# Editing a minibinder against a Caenorhabditis PID domain

The target is a PID domain-containing protein from Caenorhabditis, possibly represented here by a single domain. Its site spans strands, helices and loops, mixing nonpolar residues such as F59, L78 and F129 with charged ones such as K58, K62 and R74.

Target sequence: MSAVYLGVEEIGAEIQCKSSNRSLEEKLIEQIENQQLCGKIKRSSNDPKNEILIEISKFGLKIVHRKSSDVILRVPLLQLVVFTTFNDGYGKTNAIILESSEKRFKCHLVQFATDADASKMCKMVQGCFQEAEEARMLLDNTEPPSPSNPELFHK

The binder has 87 residues in three helices, and starts as: MSESEEFFSILEKELQKYAPLSKQIAVELLERIANGEELSEEEKFFFIDFGEYLDKAAEKLKKAGKLSPEFEELRQKVKKVVEEIKQ

All structures and outcomes here are computed predictions, untested by experiment. Each step edits the template, meaning the best design so far.

## Step 1: I to D at position 25

The binder's I25, in helix 1, rests against the target's K58. The predicted effect on binding is strongly detrimental, and the edit is dropped. The model cannot place this variant with confidence. Aspartate might seem a natural partner for lysine, but the position probably needs nonpolar surface.

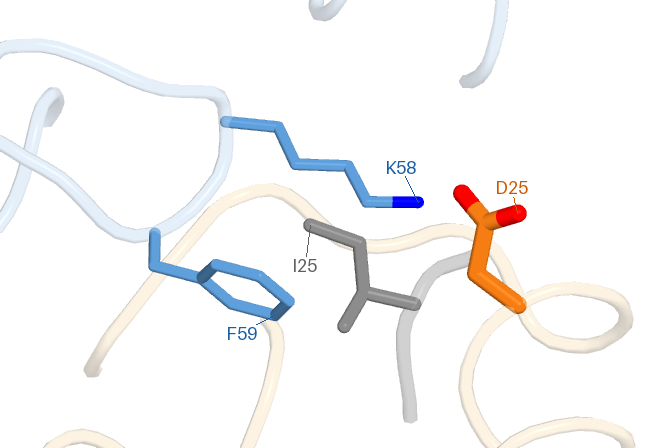
I to D at position 25 near the target's K58 and F59, with the old side chain gray, the new one orange and target residues blue. Here and below, any dashes link polar atoms that lie close in one sampled model; the description keeps to bonds found in a majority of the models.

## Step 2: E to D at position 42

In helix 2, E42 touches the target's F59 and forms a salt bridge with K62. With this edit, the binder is predicted to outbind the template, and it takes over. D42 keeps both partners and adds a salt bridge to the target's R74, so the shorter acid seems better placed between the positive charges.

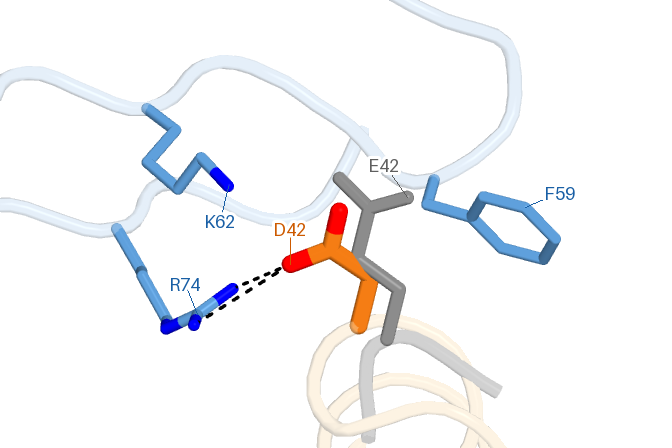
E to D at position 42, with the target's F59, K62 and R74.

## Step 3: E to P at position 14

E14, in helix 1, has no lasting contact with the target. Introducing proline lowers predicted affinity, so the template stays. P14 finds no partner either, and the binder shifts, parting its L11 from the target's V81 and its F50 from L78. Proline may disturb the helix here with nothing gained in return.

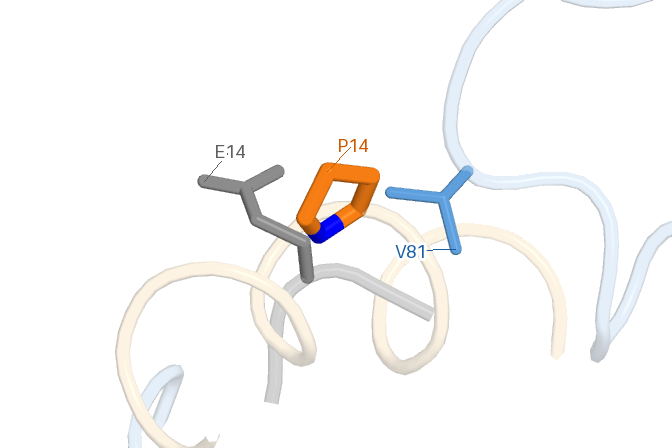
E to P at position 14, near the target's V81.

## Step 4: K to R at position 17, Y to F at 18, E to A at 70

K17 grazes the target's A132, Y18 lies against L77, L78, F129 and A132, and E70 is off the interface. The model flags an affinity gain, and all three edits are kept. R17 now leans on the target's F129, while F18 trades L78 for C128; A70 makes no steady contact. Phenylalanine plausibly suits this nonpolar patch, but the credit belongs to the set.

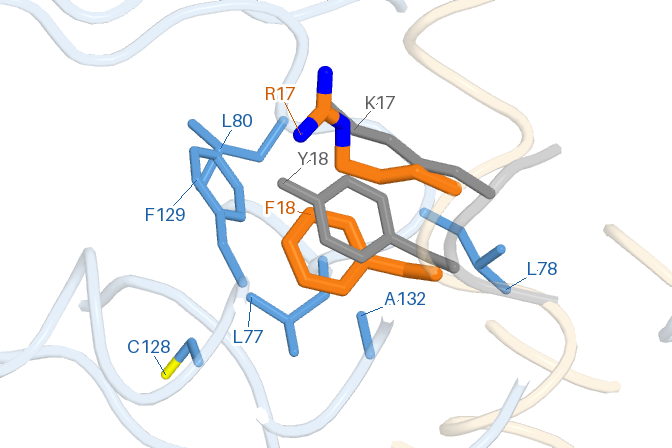
Y to F at position 18 and K to R at 17, with the target's L77, C128, F129 and A132.

## Step 5: R to W at position 17

R17 lies against the target's F129. There is reason to expect that tryptophan makes binding much weaker, so arginine stays. No reliable pose emerges. A broad, rigid ring may not fit where a flexible chain does.

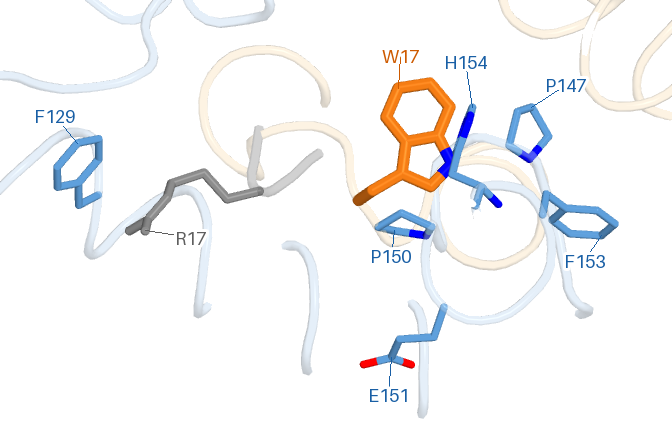
R to W at position 17, overlaid on the earlier pose, near the target's F129 and F153.

## Step 6: F to N at position 7, I to E at 25, F to W at 71

F7 touches the target's I11, I15, Q16 and L24, I25 touches K58 and F59, and F71 has no steady partner. The modelled effect on binding is severely detrimental, and the set is discarded. The binder adopts a different pose, with N7 and W71 unengaged and E25 forming a salt bridge to the target's K58. That bridge apparently cannot replace the lost nonpolar packing, though no single edit can be blamed.

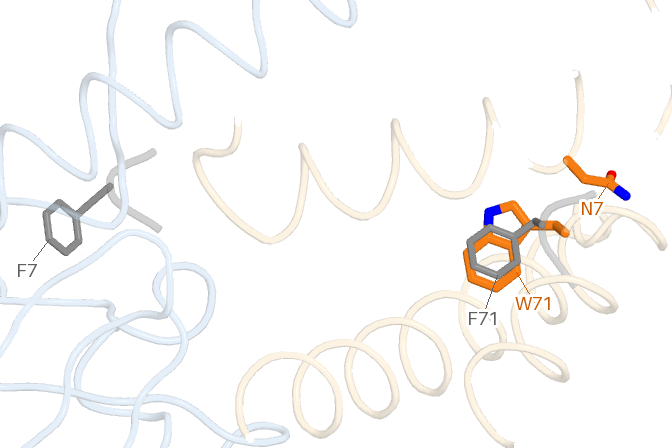
F to N at position 7 and F to W at 71, with the old binder overlaid on the new pose and no target residue close enough to draw.

## Step 7: E to P at position 14

In the current template, E14 just brushes the target's V81. With proline included, the binder is expected to outbind the template, and it becomes the new one. The pose shifts, P14 settles against the target's L78, L80 and V81, and the binder's F7 and I10 reach F105.

This same edit fared worse in step 3. The intervening changes at positions 17, 18 and 70 presumably let the proline ring find a nonpolar seat.

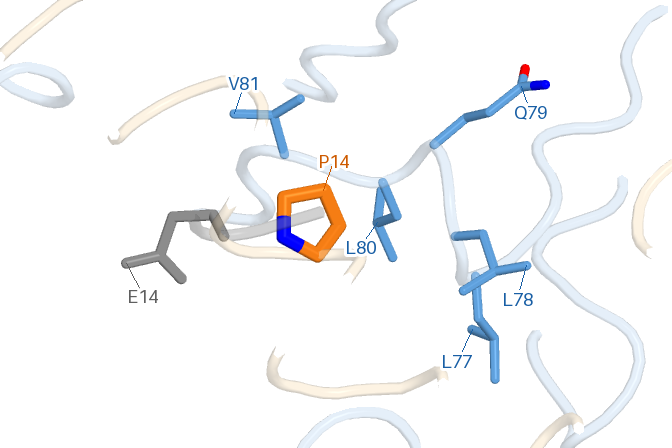
E to P at position 14, with the target's L78, L80 and V81.

## Step 8: F to V at position 46

F46, in helix 2, sits against the target's F59. Introducing valine lowers computed affinity, so phenylalanine remains. V46 still reaches F59, but probably covers less of its ring.

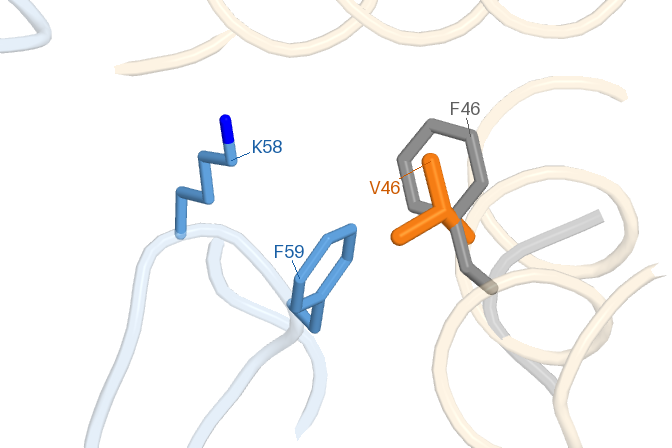
F to V at position 46, with the target's K58 and F59.

## Step 9: F to L at position 18

F18 nestles among the target's L77, F129 and A132. The model flags a large affinity loss, and the edit is set aside. The variant has no trustworthy pose. Being nonpolar seems insufficient here, as leucine lacks the ring's size and flat face.

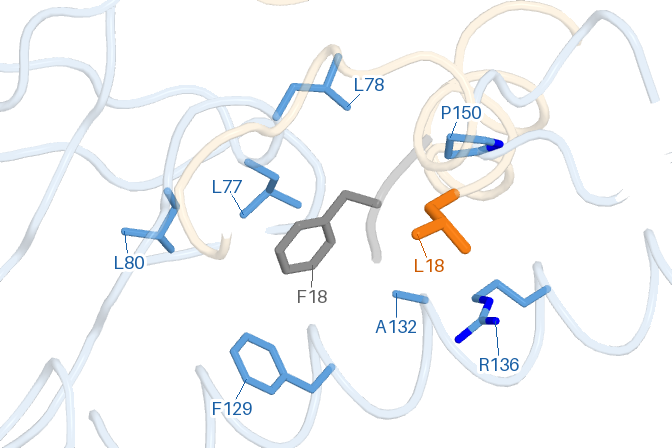
F to L at position 18, overlaid on the earlier pose, with the target's L77, F129 and A132.

## Step 10: F to Y at position 18

This edit adds a hydroxyl to the ring touching the target's L77, F129 and A132. There is reason to expect much weaker binding, so F18 stays. Y18 keeps the same partners, and the contacts do little to explain the drop. Burying the hydroxyl may be costly in this pose.

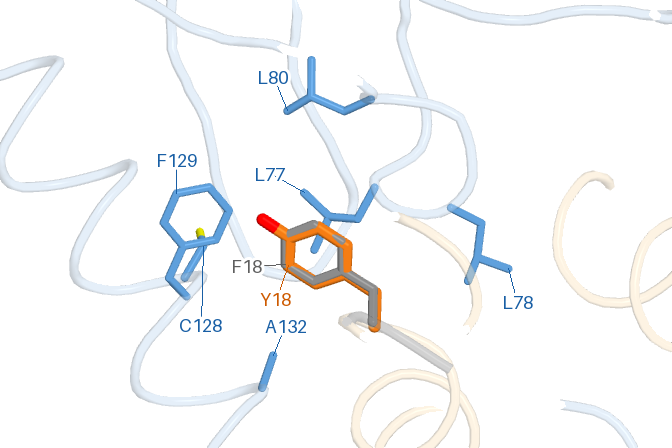
F to Y at position 18, with the target's L77, F129 and A132.

## Step 11: L to A at position 15, Q to L at 24, L to F at 74

L15 contacts the target's L78, while Q24 skims A135 and the binder's L74 skims F153. The predicted effect on binding is about neutral, and the template is unchanged. The binder's L24 gains packing on the target's A135 and L139, but A15 hardly reaches L78 and F74 has no steady partner. Gains and losses may cancel.

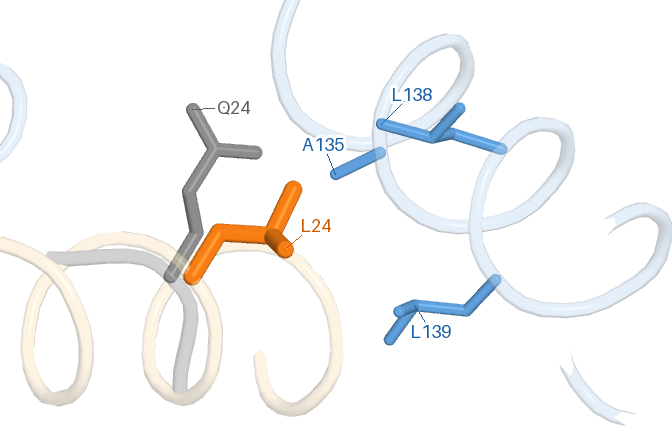
Q to L at position 24, with the target's A135, L138 and L139.

## Step 12: A to L at position 57

A57, in helix 2, lightly touches the target's E151. With leucine, the binder is predicted to track the template closely, and the edit is not kept. L57 reaches the target's F153, but the binder's A19 loses L152, perhaps an even trade.

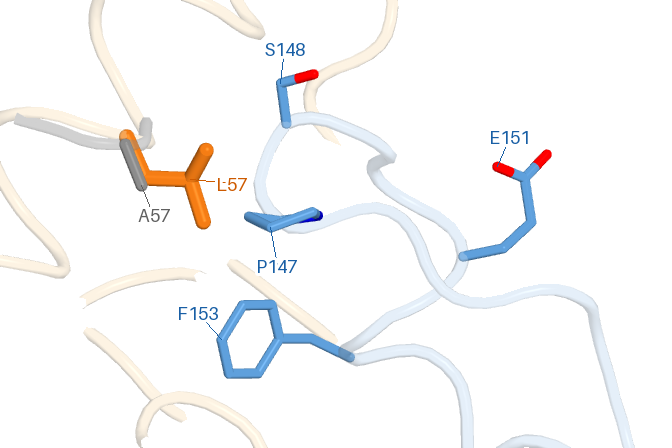
A to L at position 57, with the target's E151 and F153.

## Step 13: E to D at position 28

E28 makes only glancing contact with the target's K58. Introducing aspartate leaves predicted affinity about the same, so the template stands. D28 has no lasting partner, and there was probably little to lose.

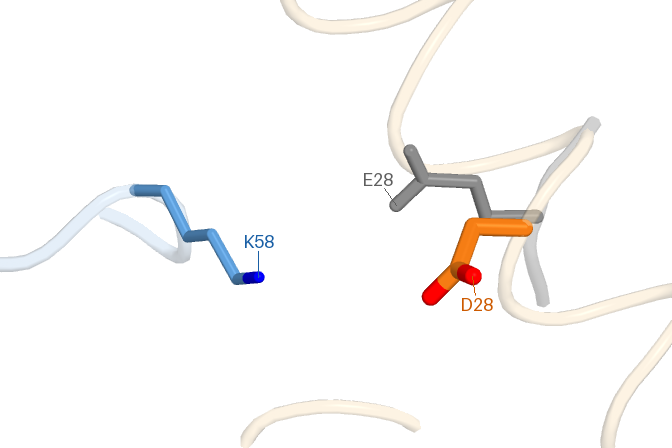
E to D at position 28, near the target's K58.

## Step 14: E to Y at position 3

E3, at the start of helix 1, grazes the target's C17. The model flags a large affinity loss, and the edit is dropped. Y3 lies against the target's A13 and C17 and hydrogen-bonds to the A13 backbone. However, the binder's P14 loses L78 and L80, and its I10 loses F105. The new grip seems to pull the helix away from more valuable contacts.

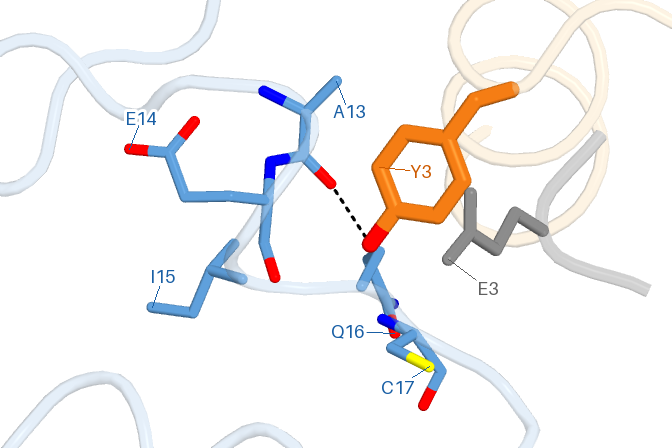
E to Y at position 3, with the old binder overlaid on the new pose, near the target's A13 and C17.

## Step 15: L to I at position 11, P to E at 14, Q to N at 16, F to L at 18

On the target, the binder's L11 touches K103 and F105, P14 touches L78, L80 and V81, Q16 brushes R136 and P150, and F18 meets L77, F129 and A132. There is reason to expect far weaker binding, and none of the edits is kept. The pose moves, leaving E14 and N16 unengaged. I11 sits on the target's V81 and F105, and L18 trades A132 for L78. Steps 7 and 9 make positions 14 and 18 the likely causes.

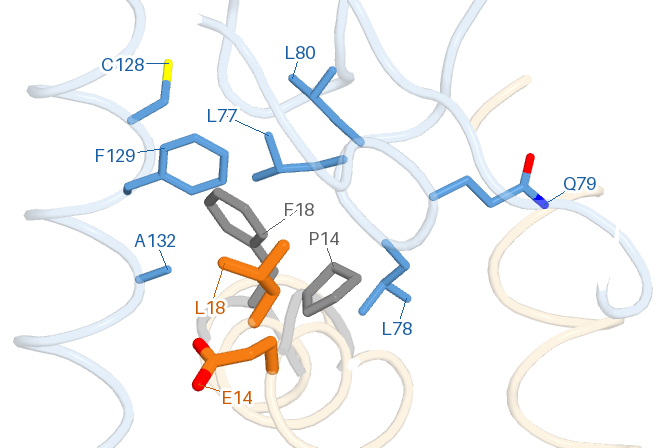
F to L at position 18 and P to E at 14, with the target's L77, L78, L80 and F129.

## Step 16: I to V at position 25, V to M at 27, E to D at 41, D to N at 49

I25 contacts the target's K58 and F59, V27 has no steady partner, and E41 skims R74. D49 rests on the target's P76 and hydrogen-bonds to Q79. The computed effect on binding is favorable, and all four edits enter the template.

V25 keeps its partners, M27 and D41 stay marginal, and N49 retains P76 without the hydrogen bond. The binder's P14 gains the target's Q79, and its F45 gains V75. The fit may be snugger, but no individual edit can claim the gain.

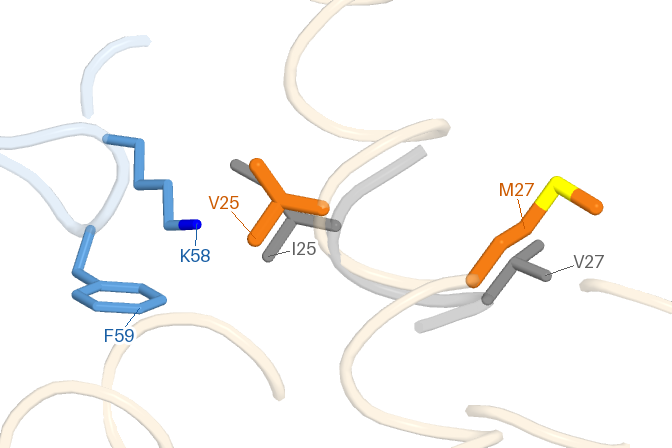
I to V at position 25 and V to M at 27, with the target's K58 and F59.

## Step 17: E to Y at position 3, F to Y at 8, Y to F at 53

E3 brushes the target's Q16, C17 and K18, F8 has no steady contact, and Y53 touches L78 and F153. With these edits, the binder is predicted to underperform the template, which stays. Y3 only grazes the target's K103, Y8 is unengaged, and F53 loses F153. That loss may contribute, though Y3 is also suspect after step 14.

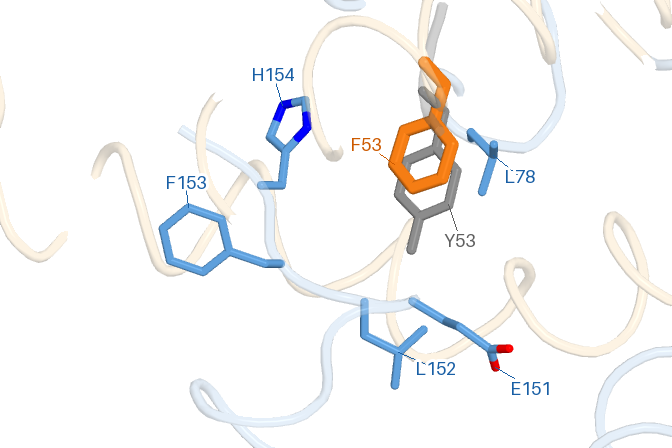
Y to F at position 53, with the target's L78 and F153.

## The resulting design

The best design comes from step 16 and carries the edits of steps 2, 4, 7 and 16. It is predicted to bind far better than the start, with a confidently modelled interface.

Its sequence: MSESEEFFSILEKPLQRFAPLSKQVAMELLERIANGEELSDDEKFFFINFGEYLDKAAEKLKKAGKLSPAFEELRQKVKKVVEEIKQ

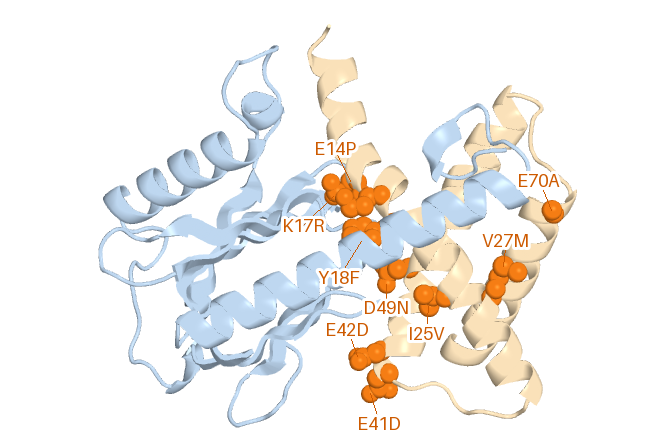
The final complex, target pale blue and binder pale orange, with side chains that differ from the start as orange spheres.

## What this target wants

Along helix 1, the predictions favor phenylalanine at position 18 against the target's L77, F129 and A132, with arginine beside it at 17. In that setting they favor proline at 14, over the target's L78 to V81. The binder's F7, I10 and L11 cover the target's F105, while its P20 and L21 meet the helix around A135, though these were not tested individually.

Around the target's F59, they favor a branched nonpolar residue at binder position 25, phenylalanine at 46, and aspartate at 42 to bridge the target's K62 and R74.

They disfavor acids at 25, tryptophan at 17, leucine or tyrosine at 18, valine at 46 and tyrosine at 3. New contacts at the edges bring no predicted benefit when they come at the expense of this central packing.